The target is a putative HNHc nuclease from Enterococcus.

Target sequence: RFIDPRRFTVQQRNFIYALIGDIFIDTGMPTDFWKEFFYFRFEGVTGRKISLKDESSTTVSDANILANIILDFIFEHDIPFKNGYEILPQNEQYFFYKCLTNRVCCSCGKKNADIHHVDSVGMGNNRKKINNSGRRFMALCRECHTKIHVEGFTTFTTKRKLTAVVLKDSDLKRLGLNIIE

Starting minibinder sequence: MREEFKKILLEFFEKNAKYLTDKQQKWFKKPIKYFVKHATNDDQFDRFFKFFKKLIEEFKKKKK

The predicted pose of the binder on its target:
Amino acid sequence: RFIDPRRFTVQQRNFIYALIGDIFIDTGMPTDFWKEFFYFRFEGVTGRKISLKDESSTTVSDANILANIILDFIFEHDIPFKNGYEILPQNEQYFFYKCLTNRVCCSCGKKNADIHHVDSVGMGNNRKKINNSGRRFMALCRECHTKIHVEGFTTFTTKRKLTAVVLKDSDLKRLGLNIIE
Amino acid sequence: MREEFKKILLEFFEKNAKYLTDKQQKWFKKPIKYFVKHATNDDQFDRFFKFFKKLIEEFKKKKK
């Protein structure tokens, strides 16, 4: 087993607690209830106990597993989330991936989001032959898509702490996006 | 042993469900179902049952 030498970050802990907070708001069940449930699921998946106390030896990798377990629950049960998570961990990818695969706007949480192609295809260039492998995407509703067009990618994403992700070829196919092979 | 703890947890929930709203009952059941399916030892069952008792007492206080 690979052992990650990095201790989890304050940003990871804050993100996990923010996710649990959103579940509390929607369900009415206390955050301690959800913490016990998700920590138990972590034990089921990994065979290890987890703690987010300052003294714990919990790694970046384990905190990511825990966050992903909670994110899976949120998307499975359509738990609403607030406009953007102000405290996203550095290099957060899984949240934005889940938004894409579930077509949920990563900015505002609206359903039936469009798949926004972030890297310019070269406006006025040949769009028919575009290979989407290696390109970046983000899920945006029509309103947020208009905003990113008006404000520009950098301004829009920096203000809202959003990012775009590269999708695996299997996910591109499932979402109906072209792959040139 | 698993079936015995499942029965104990479900009976406890059923006896105390009146202290929960319908929405709370819905969400309370999901961890119970997952726990019953995946718990493997008495320590896990004891820990979870103690935790459920604590939560029900908190809801009883708020109902009164």

Nothing here is measured: every structure and every effect on binding is a computed prediction.

## Variant 1: K23N/F52Y

Problem: The starting binder has no reliable placement on the target, so the partners of its Lys23 (helix 2) and Phe52 (helix 3) are unknown. Does K23N/F52Y disrupt the predicted association?

Solution: Yes, it does. This variant cannot be placed either, so contacts offer no explanation. The starting design remains the running best.

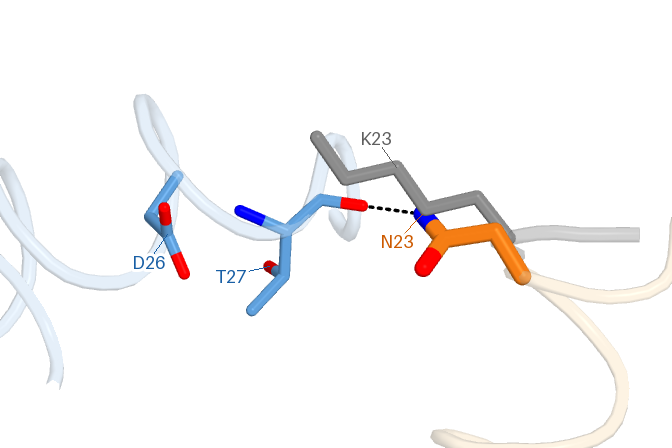
K23N with target Asp26 and Thr27, showing the old side chain in gray, the new one in orange and target residues in blue. In every panel, a dashed line is a polar contact in that particular model; a bond that most other predictions lack is treated as absent in the text.

## Variant 2: Y34L/F51L

Problem: Y34L/F51L replaces binder Tyr34 (helix 2) and Phe51 (helix 3), aromatics whose contacts are uncertain, with leucines. What is your verdict: tighter, looser or the same?

Solution: Looser, by prediction, and both edits are dropped. The binder's position stays unresolved, and neither edit can be blamed alone.

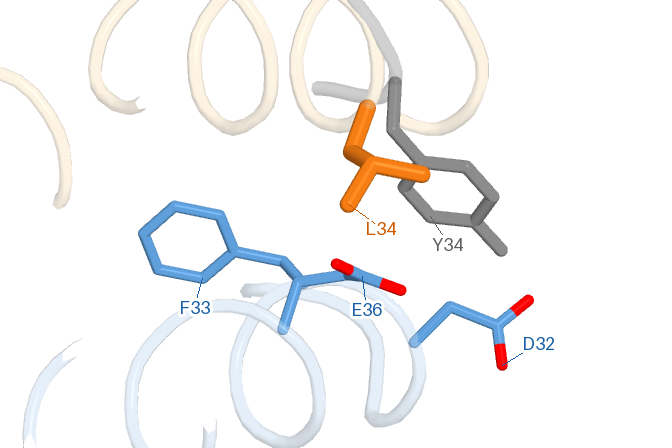
Y34L with target Asp32, Phe33 and Glu36, the old binder laid onto the new pose.

## Variant 3: F35Q

Problem: F35Q turns binder Phe35, in helix 2 and without known partners, into a polar amide. Which bin does it belong in: stronger binder, weaker binder or no change?

Solution: Weaker predicted binder, so Phe35 stays. Losing hydrophobic surface may matter, but there is no dependable complex to check this against.

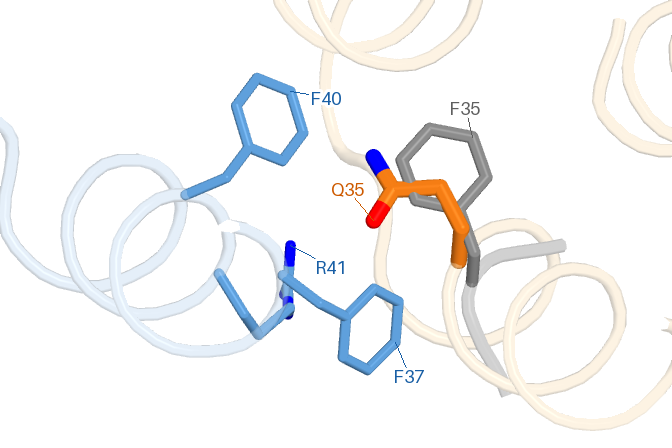
F35Q with target Phe37, Phe40 and Arg41, the old binder laid onto the new pose.

## Variant 4: Y34D/F51I

Problem: Y34D/F51I swaps binder Tyr34 for an acid and Phe51 for a branched aliphatic residue, with their original contacts still unknown. Which word fits the binding, stronger or weaker?

Solution: Weaker, as modelled, and the running best stands. Placement remains uncertain. Aspartate and isoleucine are imperfect helix formers, which could contribute.

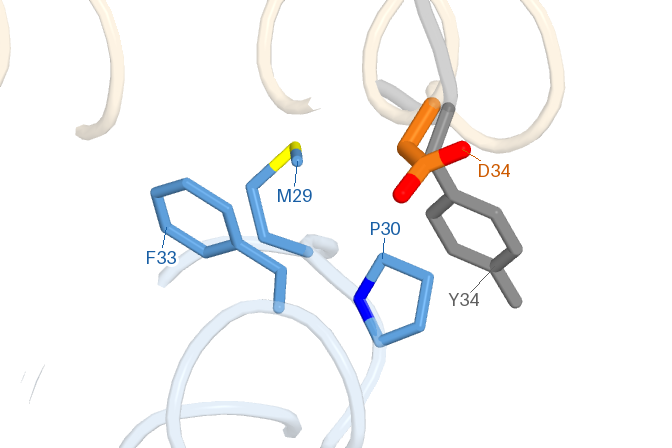
Y34D with target Met29, Pro30 and Phe33, the old binder laid onto the new pose.

## Variant 5: F49K

Problem: F49K puts a charged lysine in place of binder Phe49, a helix 3 residue with no established contacts. How would you characterise the outcome?

Solution: Predicted binding improves, and F49K is carried forward. The binder now takes a defined position, yet Lys49 makes no lasting contact with the target. The benefit is presumably indirect: removing a hydrophobic ring may discourage competing arrangements.

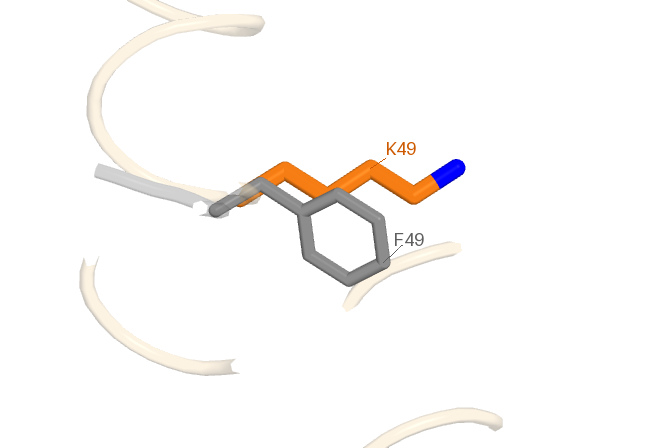
F49K, with no target residue close enough to be drawn.

## Variant 6: W27H/F51Y

Problem: In the running best, binder Trp27 (helix 2) nestles against target Thr27, Trp34, Phe73 and His77, while binder Phe51 meets target Asp32, Phe33 and Glu36. Which way does affinity move with W27H/F51Y?

Solution: Predicted affinity moves sharply downward, and the edits are discarded. The binder loses its defined position. Histidine is plausibly too small and polar for the tryptophan's aromatic site, though the hydroxyl added at position 51 may share the blame.

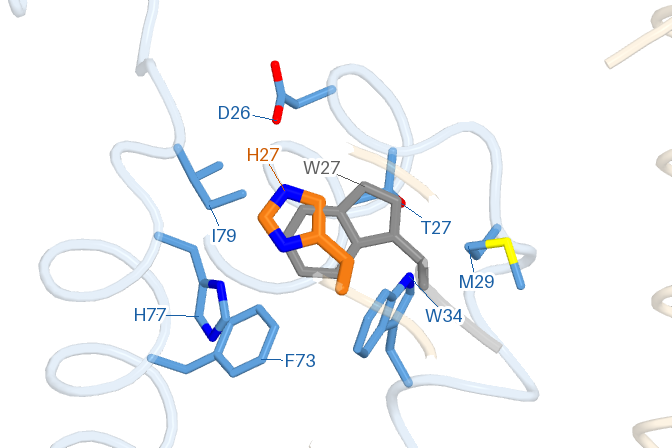
W27H with target Asp26, Thr27, Met29, Trp34, Phe73, His77 and Ile79.

## Variant 7: K23E

Problem: Binder Lys23 hydrogen-bonds to the backbone of target Asp26 and rests against target Thr27. Does the charge reversal K23E disrupt association?

Solution: Yes, predicted association is severely disrupted, so Lys23 stays. No reliable complex emerges. Glutamate's side chain cannot donate that hydrogen bond and is probably repelled by Asp26.

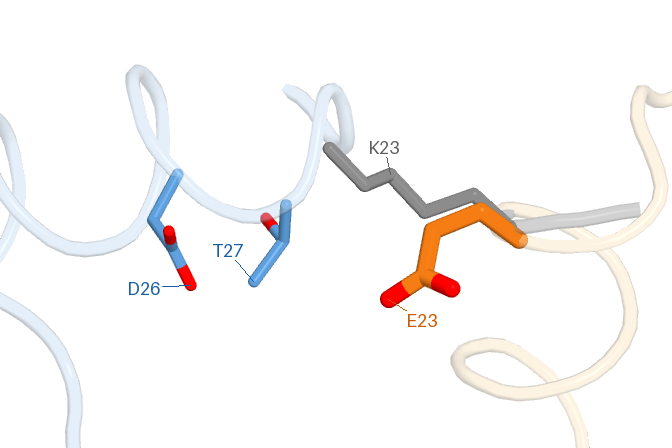
K23E with target Asp26 and Thr27, the variant laid onto the earlier design's pose.

## Variant 8: Q44E

Problem: Binder Gln44, in helix 3, only grazes target Phe40 and Glu43. Is binding tighter, looser or the same with Q44E?

Solution: About the same in the prediction, and the edit is not kept. Glu44 leans on Phe40 but brings its negative charge near Glu43, so better packing and repulsion may cancel.

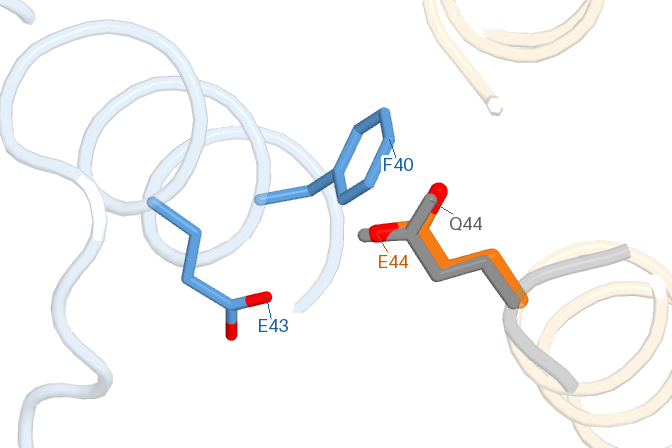
Q44E with target Phe40 and Glu43.

## Variant 9: F51L

Problem: F51L alone removes the binder ring that lies against target Asp32, Phe33 and Glu36. Do you sort it under stronger binder, weaker binder or no change?

Solution: Weaker binder, as computed, leaving the running best unchanged. Leu51 retains Phe33 and Glu36 but no longer reaches Asp32. In this background, the smaller side chain may cover the surface less well.

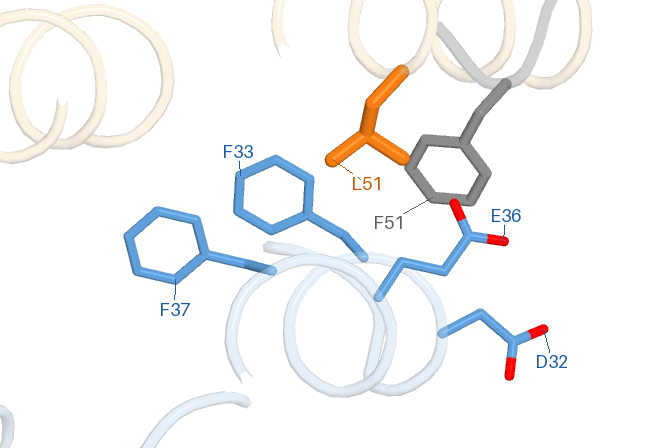
F51L with target Asp32, Phe33, Glu36 and Phe37.

## Variant 10: P31T/F52Y

Problem: Binder Pro31, in helix 2, touches target Phe33 and Phe37, and binder Phe52 also touches Phe33. Is binding stronger or weaker with P31T/F52Y?

Solution: Stronger, by prediction, and both edits join the running best. Thr31 keeps the proline's partners and adds target Trp34. Tyr52 stays on Phe33, while binder Phe28 loses touch with it. Threonine may fit the aromatic cluster better, and it restores a backbone NH to the helix, but the credit cannot be divided between the edits.

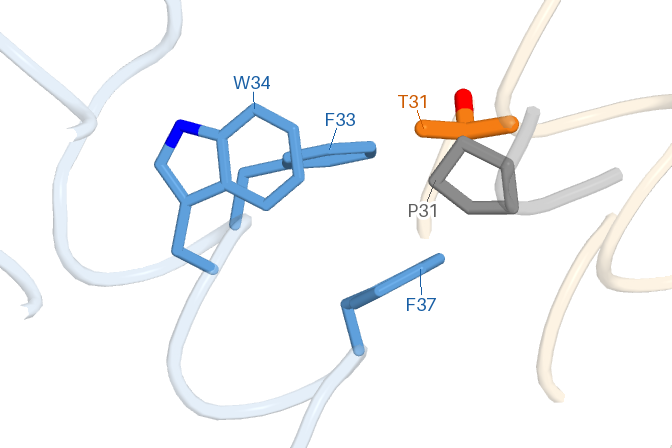
P31T with target Phe33, Trp34 and Phe37.

## Variant 11: F51L

Problem: In the running best, binder Phe51 still lies against target Asp32, Phe33 and Glu36. How would you characterise the outcome of F51L here?

Solution: Modelled binding improves, and F51L is carried forward. Leu51 keeps Phe33 and Glu36 and loses Asp32, exactly as in variant 9, so these contacts do not explain the reversal. Perhaps binder Thr31 and Tyr52 alter the packing around target Phe33 so that leucine fits better. An edit's value depends on the sequence around it.

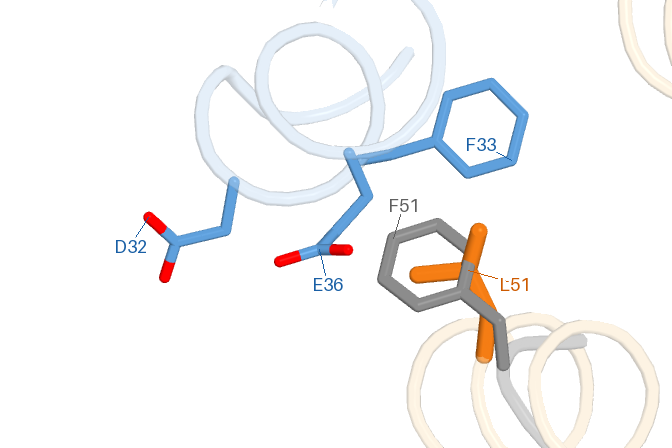
F51L with target Asp32, Phe33 and Glu36.

## Variant 12: Q44N

Problem: Binder Gln44 now rests on target Phe40. Which way does affinity move when Q44N shortens it?

Solution: Predicted affinity stays roughly put, and Gln44 is retained. Asn44 only brushes Phe40, but binder Arg47 settles against that ring, possibly compensating.

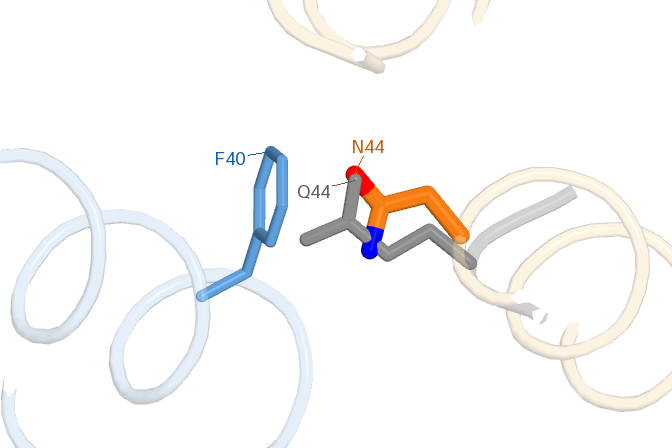
Q44N with target Phe40.

## Variant 13: E58Q

Problem: Binder Glu58, in helix 3, makes glancing contact with target Pro30. Does removing its charge with E58Q disrupt association?

Solution: No, predicted association is essentially unaffected, and the edit is left behind. Gln58 skims Pro30 just as lightly, suggesting that charge matters little here. Binder Phe28 leaves target Met29, and binder Lys30 loses its hydrogen bond to target His77, at no evident cost.

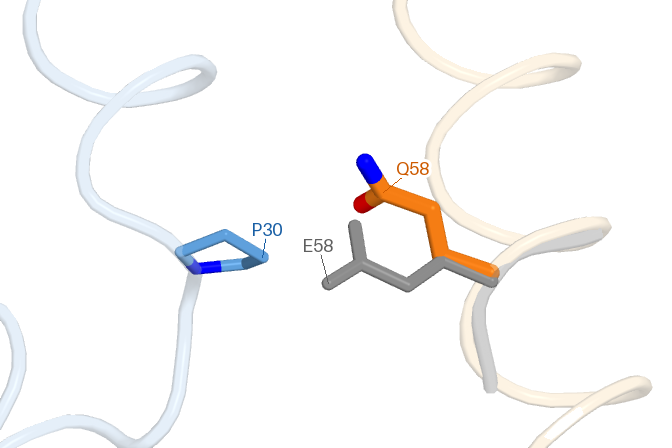
E58Q with target Pro30.

## Variant 14: F59I

Problem: Binder Phe59, in helix 3, sits against target Pro30. What is your verdict on F59I: tighter, looser or the same?

Solution: Much the same, as modelled, so Phe59 stays. Ile59 hardly reaches Pro30, but binder Glu58 closes in and may fill the gap. Binder Phe28 and Lys30 again lose target Met29 and His77, respectively.

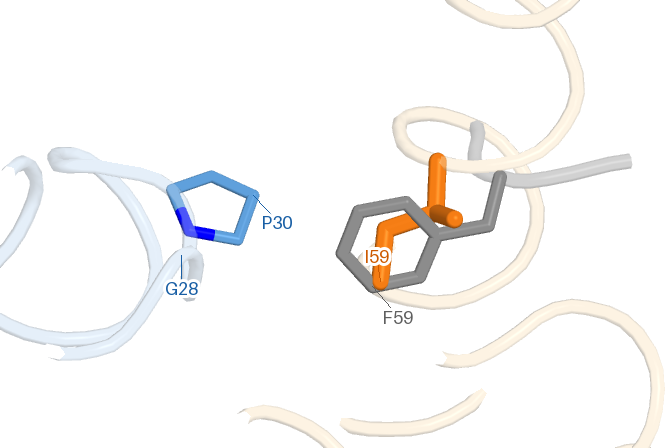
F59I with target Gly28 and Pro30.

## Variant 15: T31A

Problem: Binder Thr31 fits against target Phe33, Trp34 and Phe37, and T31A trims its side chain to a methyl group. Which bin: stronger binder, weaker binder or no change?

Solution: A far weaker predicted binder, so Thr31 stays. Ala31 keeps both phenylalanines but loses Trp34. Binder Lys30, Phe35 and Leu55 also lose target His77, Phe37 and Met29, respectively. Meanwhile, binder Ala39 gains target Phe40, and binder Asp43 forms a salt bridge with target Lys49. The interface appears to shift, suggesting that threonine's shape helps seat helix 2.

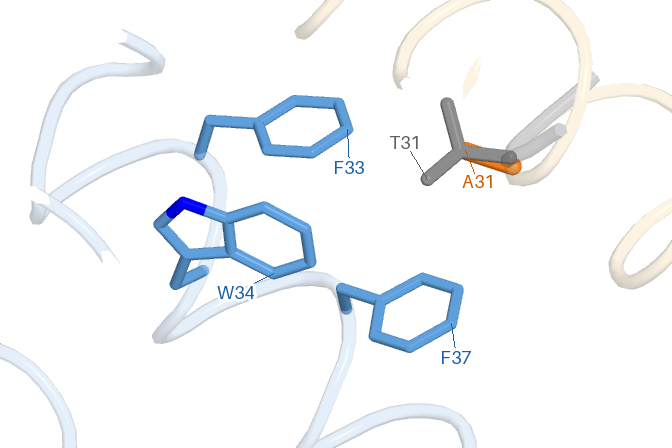
T31A with target Phe33, Trp34 and Phe37.

## What this target wants

The overall best is variant 11, carrying P31T/F49K/F51L/F52Y. It is predicted to bind far better than the start, with a confidently modelled interface.

Final sequence: MREEFKKILLEFFEKNAKYLTDKQQKWFKKTIKYFVKHATNDDQFDRFKKLYKKLIEEFKKKKK

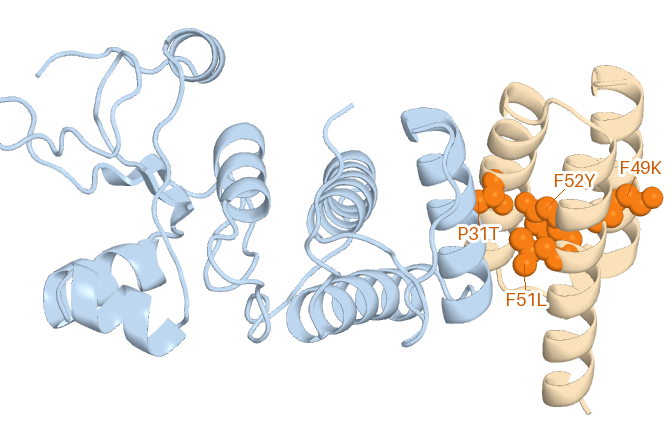
The whole final complex, with the target pale blue, the binder pale orange and the side chains changed by P31T/F49K/F51L/F52Y as orange spheres.

The predictions favor covering the target's aromatic surface of Phe33, Trp34, Phe37 and Phe40 with binder helices 2 and 3. On helix 2, single edits most clearly support a positive hydrogen-bond donor at 23, where lysine also forms a salt bridge with target Asp26 in the final design, and threonine at 31, reaching target Trp34. Phenylalanine is favored at 35, where it finally meets target Phe33, Phe37 and Phe40. Large aromatics at 27 and 34 also look useful, although they are tested only in paired edits.

On helix 3, the predictions favor lysine over phenylalanine at 49, outside the contact surface. Binder Leu51, Tyr52 and Leu55 gather around target Phe33, with leucine preferred at 51 only once Thr31 and Tyr52 are present. Binder positions 44, 58 and 59 tolerate the conservative edits tried.

The predictions argue against an acid at binder position 23, alanine at 31, glutamine at 35 and, less certainly, shrinking the aromatics at 27 and 34.